Client: My target is a SnoaL-like domain-containing protein from Pelagibacterium, and my binder is a nanobody.

Target sequence: MKTKITLSGECGNSPKNAFAEKVAVAVLTSDAEMLTQTLTGDCVVAFPDGREARGVEAALAAIAELGAAPEALTITHAITHGRVGAVNGTLVRAGKSVGFAFFLDFKNAKADSIAAIRLYRD

Starting nanobody: QVQLVESGGGLVQAGGSLRLSCAASGFTLSNATTHWYRQAPGKEREWVAAILSRGDRTHYADSVKGRFTISRDNAKNTVYLQMNSLKPEDTAVYYCNVGGWESPDEYYNYWGQGTQVTVSS

Predicted starting complex, target first:
Amino acid sequence: MKTKITLSGECGNSPKNAFAEKVAVAVLTSDAEMLTQTLTGDCVVAFPDGREARGVEAALAAIAELGAAPEALTITHAITHGRVGAVNGTLVRAGKSVGFAFFLDFKNAKADSIAAIRLYRD
Amino acid sequence: QVQLVESGGGLVQAGGSLRLSCAASGFTLSNATTHWYRQAPGKEREWVAAILSRGDRTHYADSVKGRFTISRDNAKNTVYLQMNSLKPEDTAVYYCNVGGWESPDEYYNYWGQGTQVTVSS
Repeated sequence: MKTKITLSGECGNSPKNAFAEKVAVAVLTSDAEMLTQTLTGDCVVAFPDGREARGVEAALAAIAELGAAPEALTITHAITHGRVGAVNGTLVRAGKSVGFAFFLDFKNAKADSIAAIRLYRD
Repeated sequence: QVQLVESGGGLVQAGGSLRLSCAASGFTLSNATTHWYRQAPGKEREWVAAILSRGDRTHYADSVKGRFTISRDNAKNTVYLQMNSLKPEDTAVYYCNVGGWESPDEYYNYWGQGTQVTVSS
């Protein structure tokens, strides 16, 4: 089964915005390769139900518990400012369409690693 | 056409061992992260382990850490899950899964059919 990913189309001249978009996709598709390379060792991932996962292994496990890649995923916006990124969109899982948003904290202004993720979902 | 086929499941007594295999065709497993998931009756699917494309990075759920080992044989295009010190709570259907980008806007996500593991007390 292939998942259809529709990106925002607005990240072409902003490497930081493109990075934030890819991180959001990696979380929603459980892309452990991407996440292991980008999450800091002391990262914190917060979920809509109030759970927090600290560290890469706990984050991977908690993200995997969200399920496999959705049937469809559309990114609407991916923006960054300073050490913060935000990404929103919609996904389809088990035939239901839901909205989501992420806030991302970069480790530093270079925006090549993620210190925190906070996921919101409908 | 991509296919993932799990095998090696069966009935085993608690404390025993099994080795699961996930053989791929139409896809090269060393190009992506491979996951093992499991699903017990009436439960949600649970992540078990992952091996990254390079094969030198592995990750495990806390419930299996120290008992299970994920590995890959690139020549056979096969990922393994060695399961030791099995417990009744490890009883589940075990699935392998791969996902990754084929192009900037095309993601692939493939599952096998699963293999049953039953651990008796």

How does it sit on the target?

Consultant: The structures and binding changes here are computational predictions, not observations. Numbering runs sequentially along each chain, without an antibody scheme.

The nanobody's CDR3 lies along the target's N-terminal strand. Its Tyr107 and Asn109 pair backbones with target Thr3 and Met1, while its Glu102, Asp105 and Glu106 form salt bridges with target Lys2 or Lys4. Binder Thr33, Leu52 and Ser53 gather around Glu33 on a target helix, and framework Tyr37 and Trp47 rest against the helix carrying target Ala64.

Client: What does Asn109Pro do in CDR3?

Consultant: It is predicted to impair binding, so Asn109 stays. The asparagine pairs with the backbone of target Met1 and touches Ala69, whereas the mutant cannot be placed reliably. Proline lacks an amide hydrogen and restricts the backbone, which probably disrupts strand pairing.

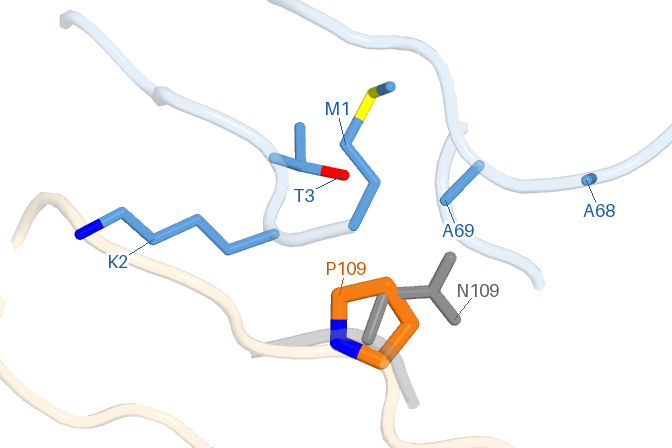
Asn109Pro near target Met1, Lys2, Thr3 and Ala69, with the old side chain gray, the new one orange and target residues blue. In every panel, a dashed line is a polar contact in that particular model; only those that persist from model to model count as bonds in the text.

Client: And Leu52Gly, in CDR2?

Consultant: This mutant is predicted to bind worse and is set aside. Leucine lies against target Glu33 and Thr36, and no dependable arrangement emerges with glycine. Removing the side chain plausibly leaves a gap against the helix.

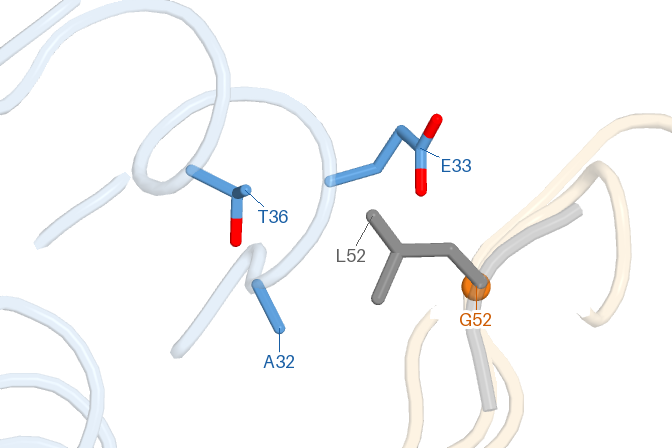
Leu52Gly beside target Ala32, Glu33 and Thr36.

Client: What about Thr33Val, in CDR1?

Consultant: Predicted affinity is much higher, and this becomes the parent sequence. Threonine touches target Ala32 and hydrogen-bonds to Glu33, while valine simply rests against Glu33. Elsewhere, binder His59 gains a hydrogen bond to target Glu57 and binder Glu102 settles against target Lys2, although binder Tyr107 leaves target Ile5. The site seems to prefer threonine's branched shape without its hydroxyl, which is costly to bury.

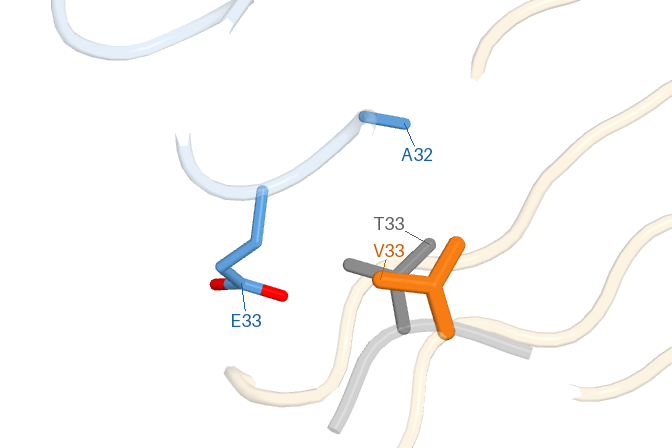
Thr33Val with target Ala32 and Glu33.

Client: How does Arg54Ile fare in CDR2?

Consultant: It is predicted to improve binding and is carried forward. Arginine only grazes target Glu33, whereas isoleucine lies against it and adds a hydrogen bond from its own backbone. A compact side chain may position the loop more usefully than a long, flexible, charged one.

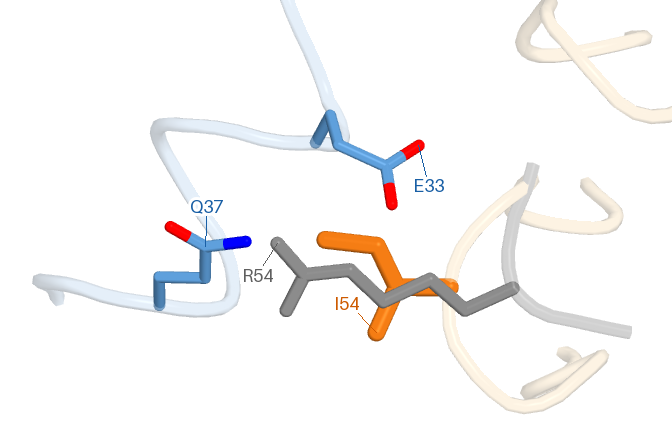
Arg54Ile near target Glu33 and Gln37.

Client: What happens with Tyr108Thr, in CDR3?

Consultant: It is predicted to bind much worse, so tyrosine remains. Tyr108 only brushes target Met1 and Lys2, yet the mutant has no convincing docked position. Those light contacts do not explain the loss; perhaps the ring supports the loop's shape.

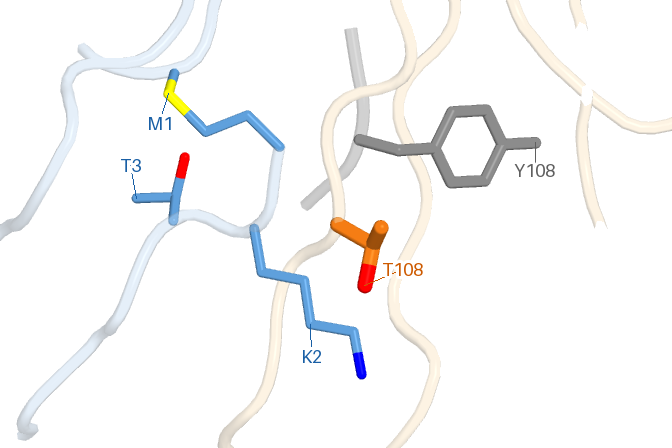
Tyr108Thr alongside target Met1, Lys2 and Thr3.

Client: And Glu102His, in the same loop?

Consultant: Predicted affinity is far lower, and the parent sequence stands. Glutamate lies against target Lys2 and forms a salt bridge with it, while the histidine complex is too uncertain to interpret. A mostly neutral ring presumably cannot replace that charge pairing.

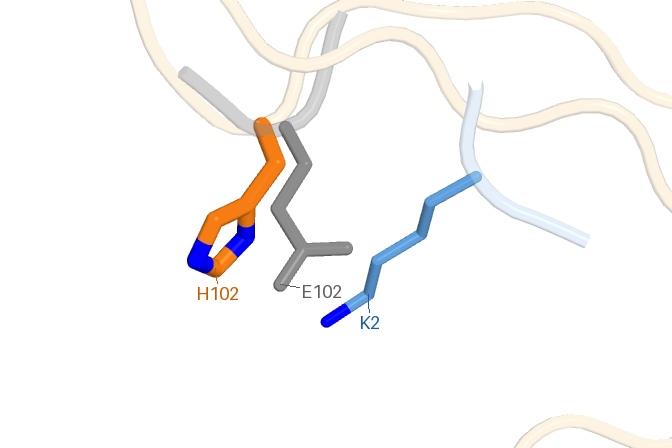
Glu102His next to target Lys2.

Client: What about nearby Asp105Ala?

Consultant: It is predicted to impair binding severely and is dropped. Alanine keeps the backbone hydrogen bond with target Ile5 but loses the salt bridge to Lys4. Binder Glu106 picks up that lysine, apparently without compensating, and binder Ile54 loses its packing against target Glu33.

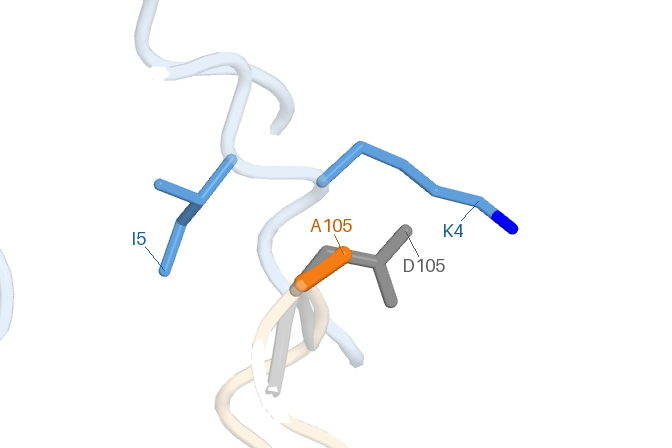
Asp105Ala with target Lys4 and Ile5.

Client: How does Asn109His compare?

Consultant: It is predicted to bind better and joins the parent sequence. Histidine preserves the backbone pairing with target Met1 and trades contact with Ala69 for a hydrogen bond to the backbone of target Thr29. The ring may fit well here, though the new bond alone need not account for the gain.

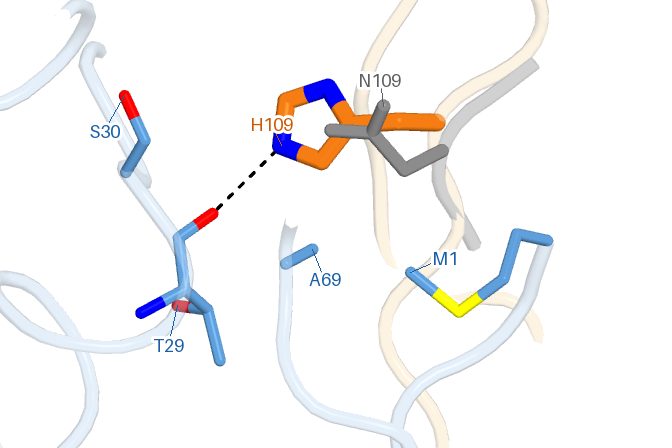
Asn109His among target Met1, Thr29, Ser30 and Ala69.

Client: What does Leu52Lys do?

Consultant: Predicted affinity is much lower, so leucine is retained. In the parent sequence it covers target Ala32 and Thr36; with lysine, no trustworthy binding geometry appears. Together with the glycine result, this suggests a need for nonpolar bulk, despite the acidic target Glu33 nearby.

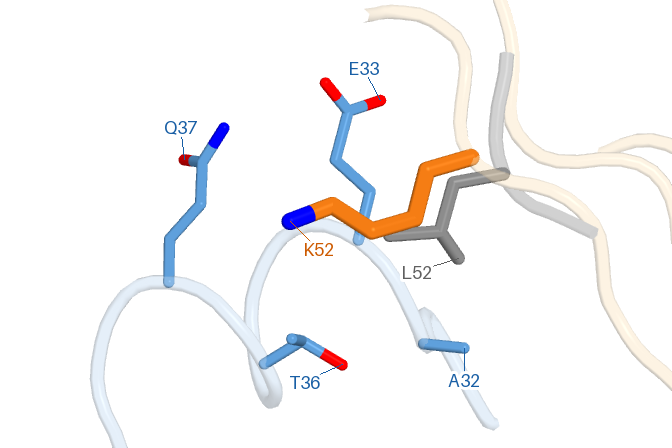
Leu52Lys facing target Ala32, Glu33, Thr36 and Gln37.

Client: And Tyr107Ile, in CDR3?

Consultant: This mutant is predicted to bind far worse and is not kept. Backbone pairing with target Thr3 survives, but the side chain shifts from target Thr29 and Asp31 to Ile5 and Thr29. Binder Trp101 loses its hydrogen bond to target Asp31, and binder His109 exchanges its bond to target Thr29 for one to Thr3 and contact with Ala69. The aromatic ring may organize its neighbors.

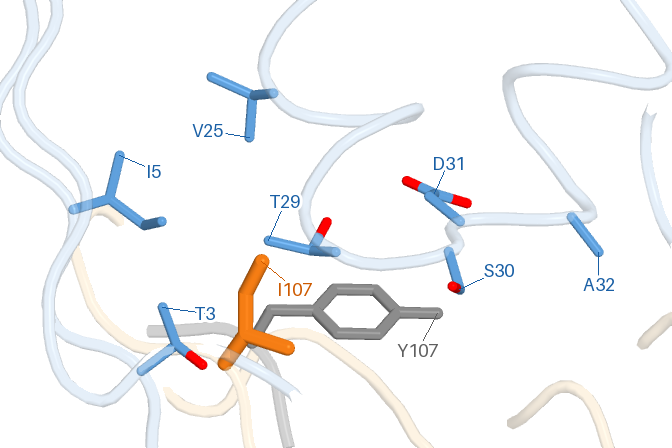
Tyr107Ile amid target Thr3, Ile5, Thr29 and Asp31.

Client: What about Thr58Ser, in CDR2?

Consultant: Predicted affinity is essentially unchanged, and the parent sequence keeps threonine. Either residue only skims target Glu57, so the methyl group probably contributes little.

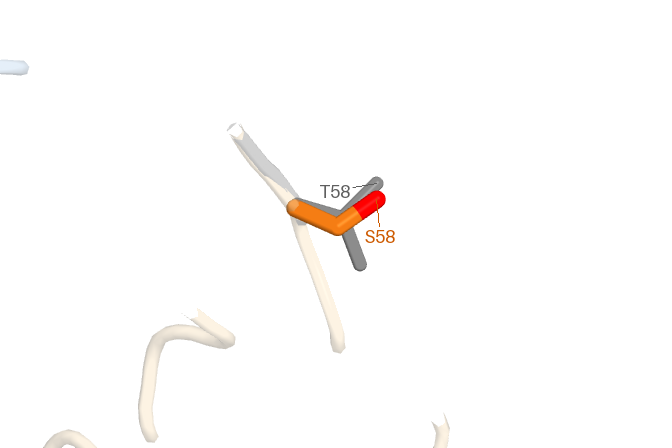
Thr58Ser, with no target residue close enough to be drawn.

Client: How does Val33Asn fare?

Consultant: It is predicted to impair binding greatly, so valine stays. Packing against target Glu33 gives way to glancing contact with Asp31, Ala32 and Glu33. Binder Ser53 and Ile54 lose their backbone hydrogen bonds to that glutamate, as does binder Trp47 to target Glu65. A polar amide here seems to unsettle the surrounding interface.

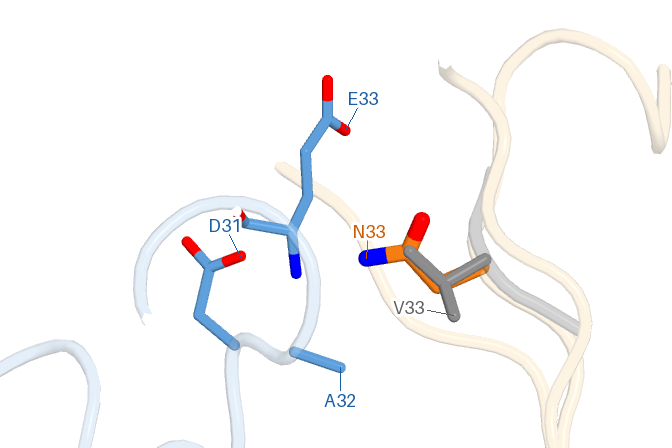
Val33Asn beside target Asp31, Ala32 and Glu33.

Client: And Val33Ala?

Consultant: Predicted affinity is again far lower, and valine remains. Alanine still touches target Glu33, but binder Ile54 loses its backbone bond to that residue. Being nonpolar appears insufficient without valine's bulk.

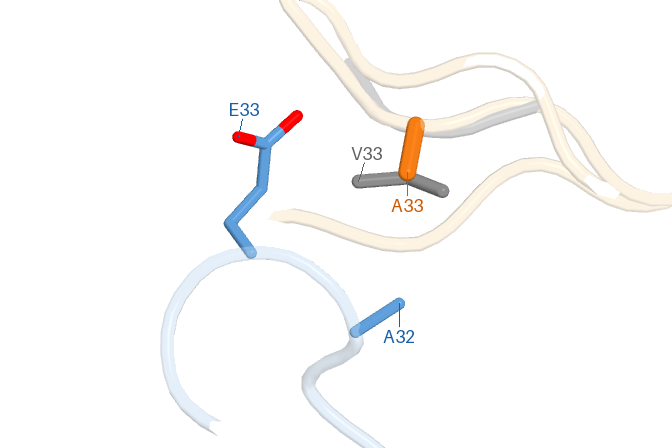
Val33Ala near target Ala32 and Glu33.

Client: What happens with Ser53Asn, in CDR2?

Consultant: It is predicted to bind much worse and is discarded. Serine hydrogen-bonds to target Glu33 through both backbone and hydroxyl, whereas asparagine hardly meets it. Binder Glu102 also loses its packing against target Lys2. The larger amide probably cannot reproduce serine's close geometry.

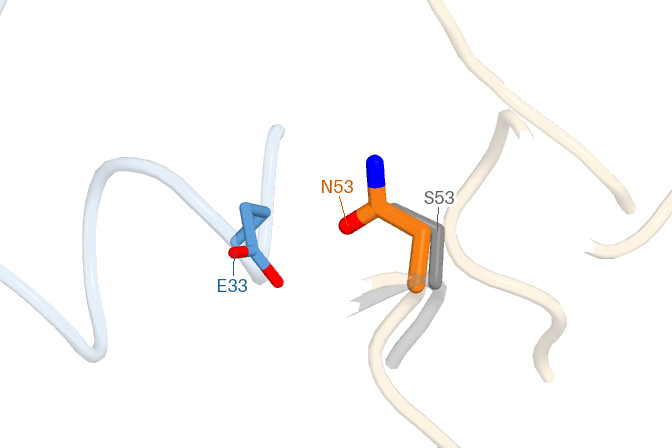
Ser53Asn with target Glu33.

Client: What about Glu106Lys, in CDR3?

Consultant: The substitution is predicted to impair binding sharply, leaving the parent sequence in place. Glutamate rests against target Lys4, and the mutant's placement is uncertain. A positive charge near target Lys2 and Lys4 would likely be repelled.

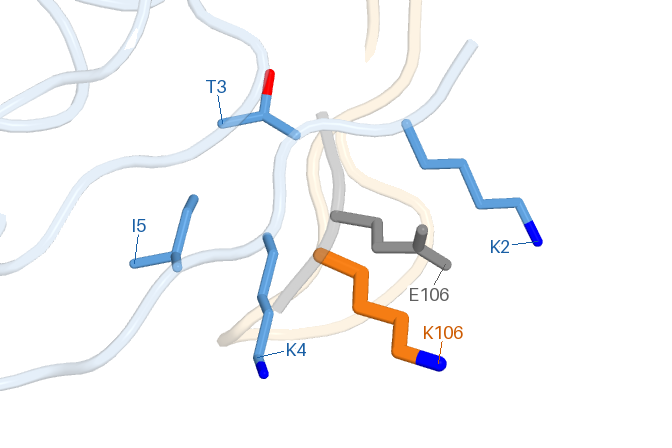
Glu106Lys along target Lys2, Thr3, Lys4 and Ile5.

Client: How does Asp105Leu compare?

Consultant: It is predicted to bind worse, so aspartate stays. Leucine retains the backbone bond with target Ile5 and adds packing against Ile5 and Leu7, but forfeits the salt bridge to target Lys4. That nonpolar contact may recover part of what the missing charge costs.

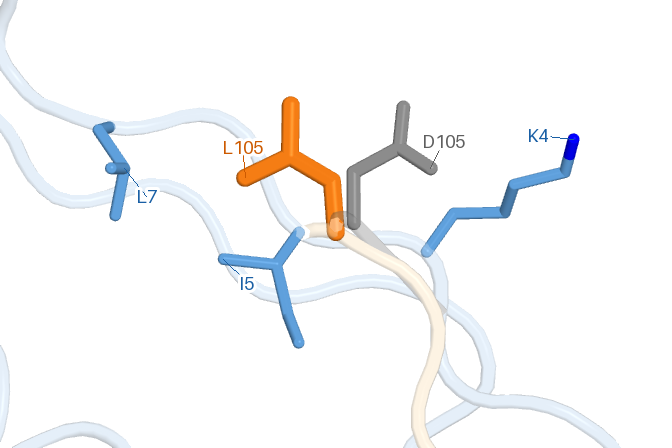
Asp105Leu beside target Lys4, Ile5 and Leu7.

Client: And His109Gln?

Consultant: Predicted affinity is much lower, and histidine is kept. Glutamine makes the same hydrogen bonds to the backbones of target Met1 and Thr29, so the contacts do not explain the difference. Histidine's shape or rigidity may matter.

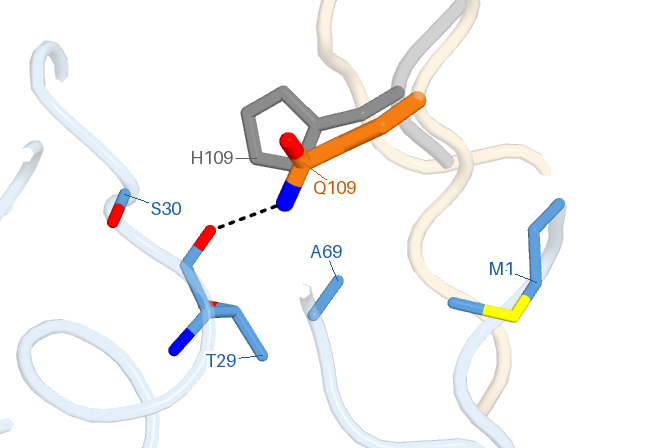
His109Gln among target Met1, Thr29, Ser30 and Ala69.

Client: Which design comes out best overall?

Consultant: Thr33Val/Arg54Ile/Asn109His, which is predicted to bind far better than the starting nanobody and has a confidently modelled interface.

Its sequence: QVQLVESGGGLVQAGGSLRLSCAASGFTLSNAVTHWYRQAPGKEREWVAAILSIGDRTHYADSVKGRFTISRDNAKNTVYLQMNSLKPEDTAVYYCNVGGWESPDEYYHYWGQGTQVTVSS

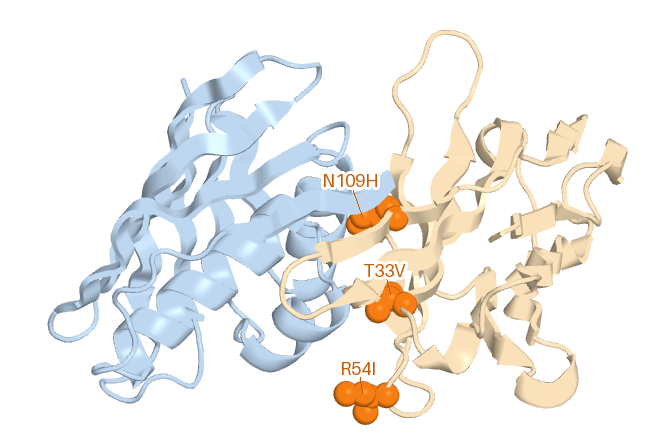
The whole final complex, with the target pale blue, the binder pale orange and the Thr33Val/Arg54Ile/Asn109His side chains as orange spheres.

Client: So what does this target want from a binder?

Consultant: Around target Glu33, the predictions favor nonpolar packing combined with well-placed hydrogen bonds: branched valine at binder position 33, leucine at 52, a small hydroxyl at 53 and isoleucine at 54.

Along the target's N-terminal strand, they favor backbone pairing through binder positions 105, 107 and 109, with acidic side chains at 102, 105 and 106 facing the target's lysines. Tyrosines are preferred at binder positions 107 and 108, and histidine at 109. Binder Tyr37, Trp47, His59, Lys65 and Trp101 also make contacts, though alternatives there are untested.

The predictions argue against removing or reversing those CDR3 charges, putting proline into the paired backbone, or replacing the rings at 107 to 109. They also disfavor smaller or polar residues at 33 and 52, and a bulkier amide at 53.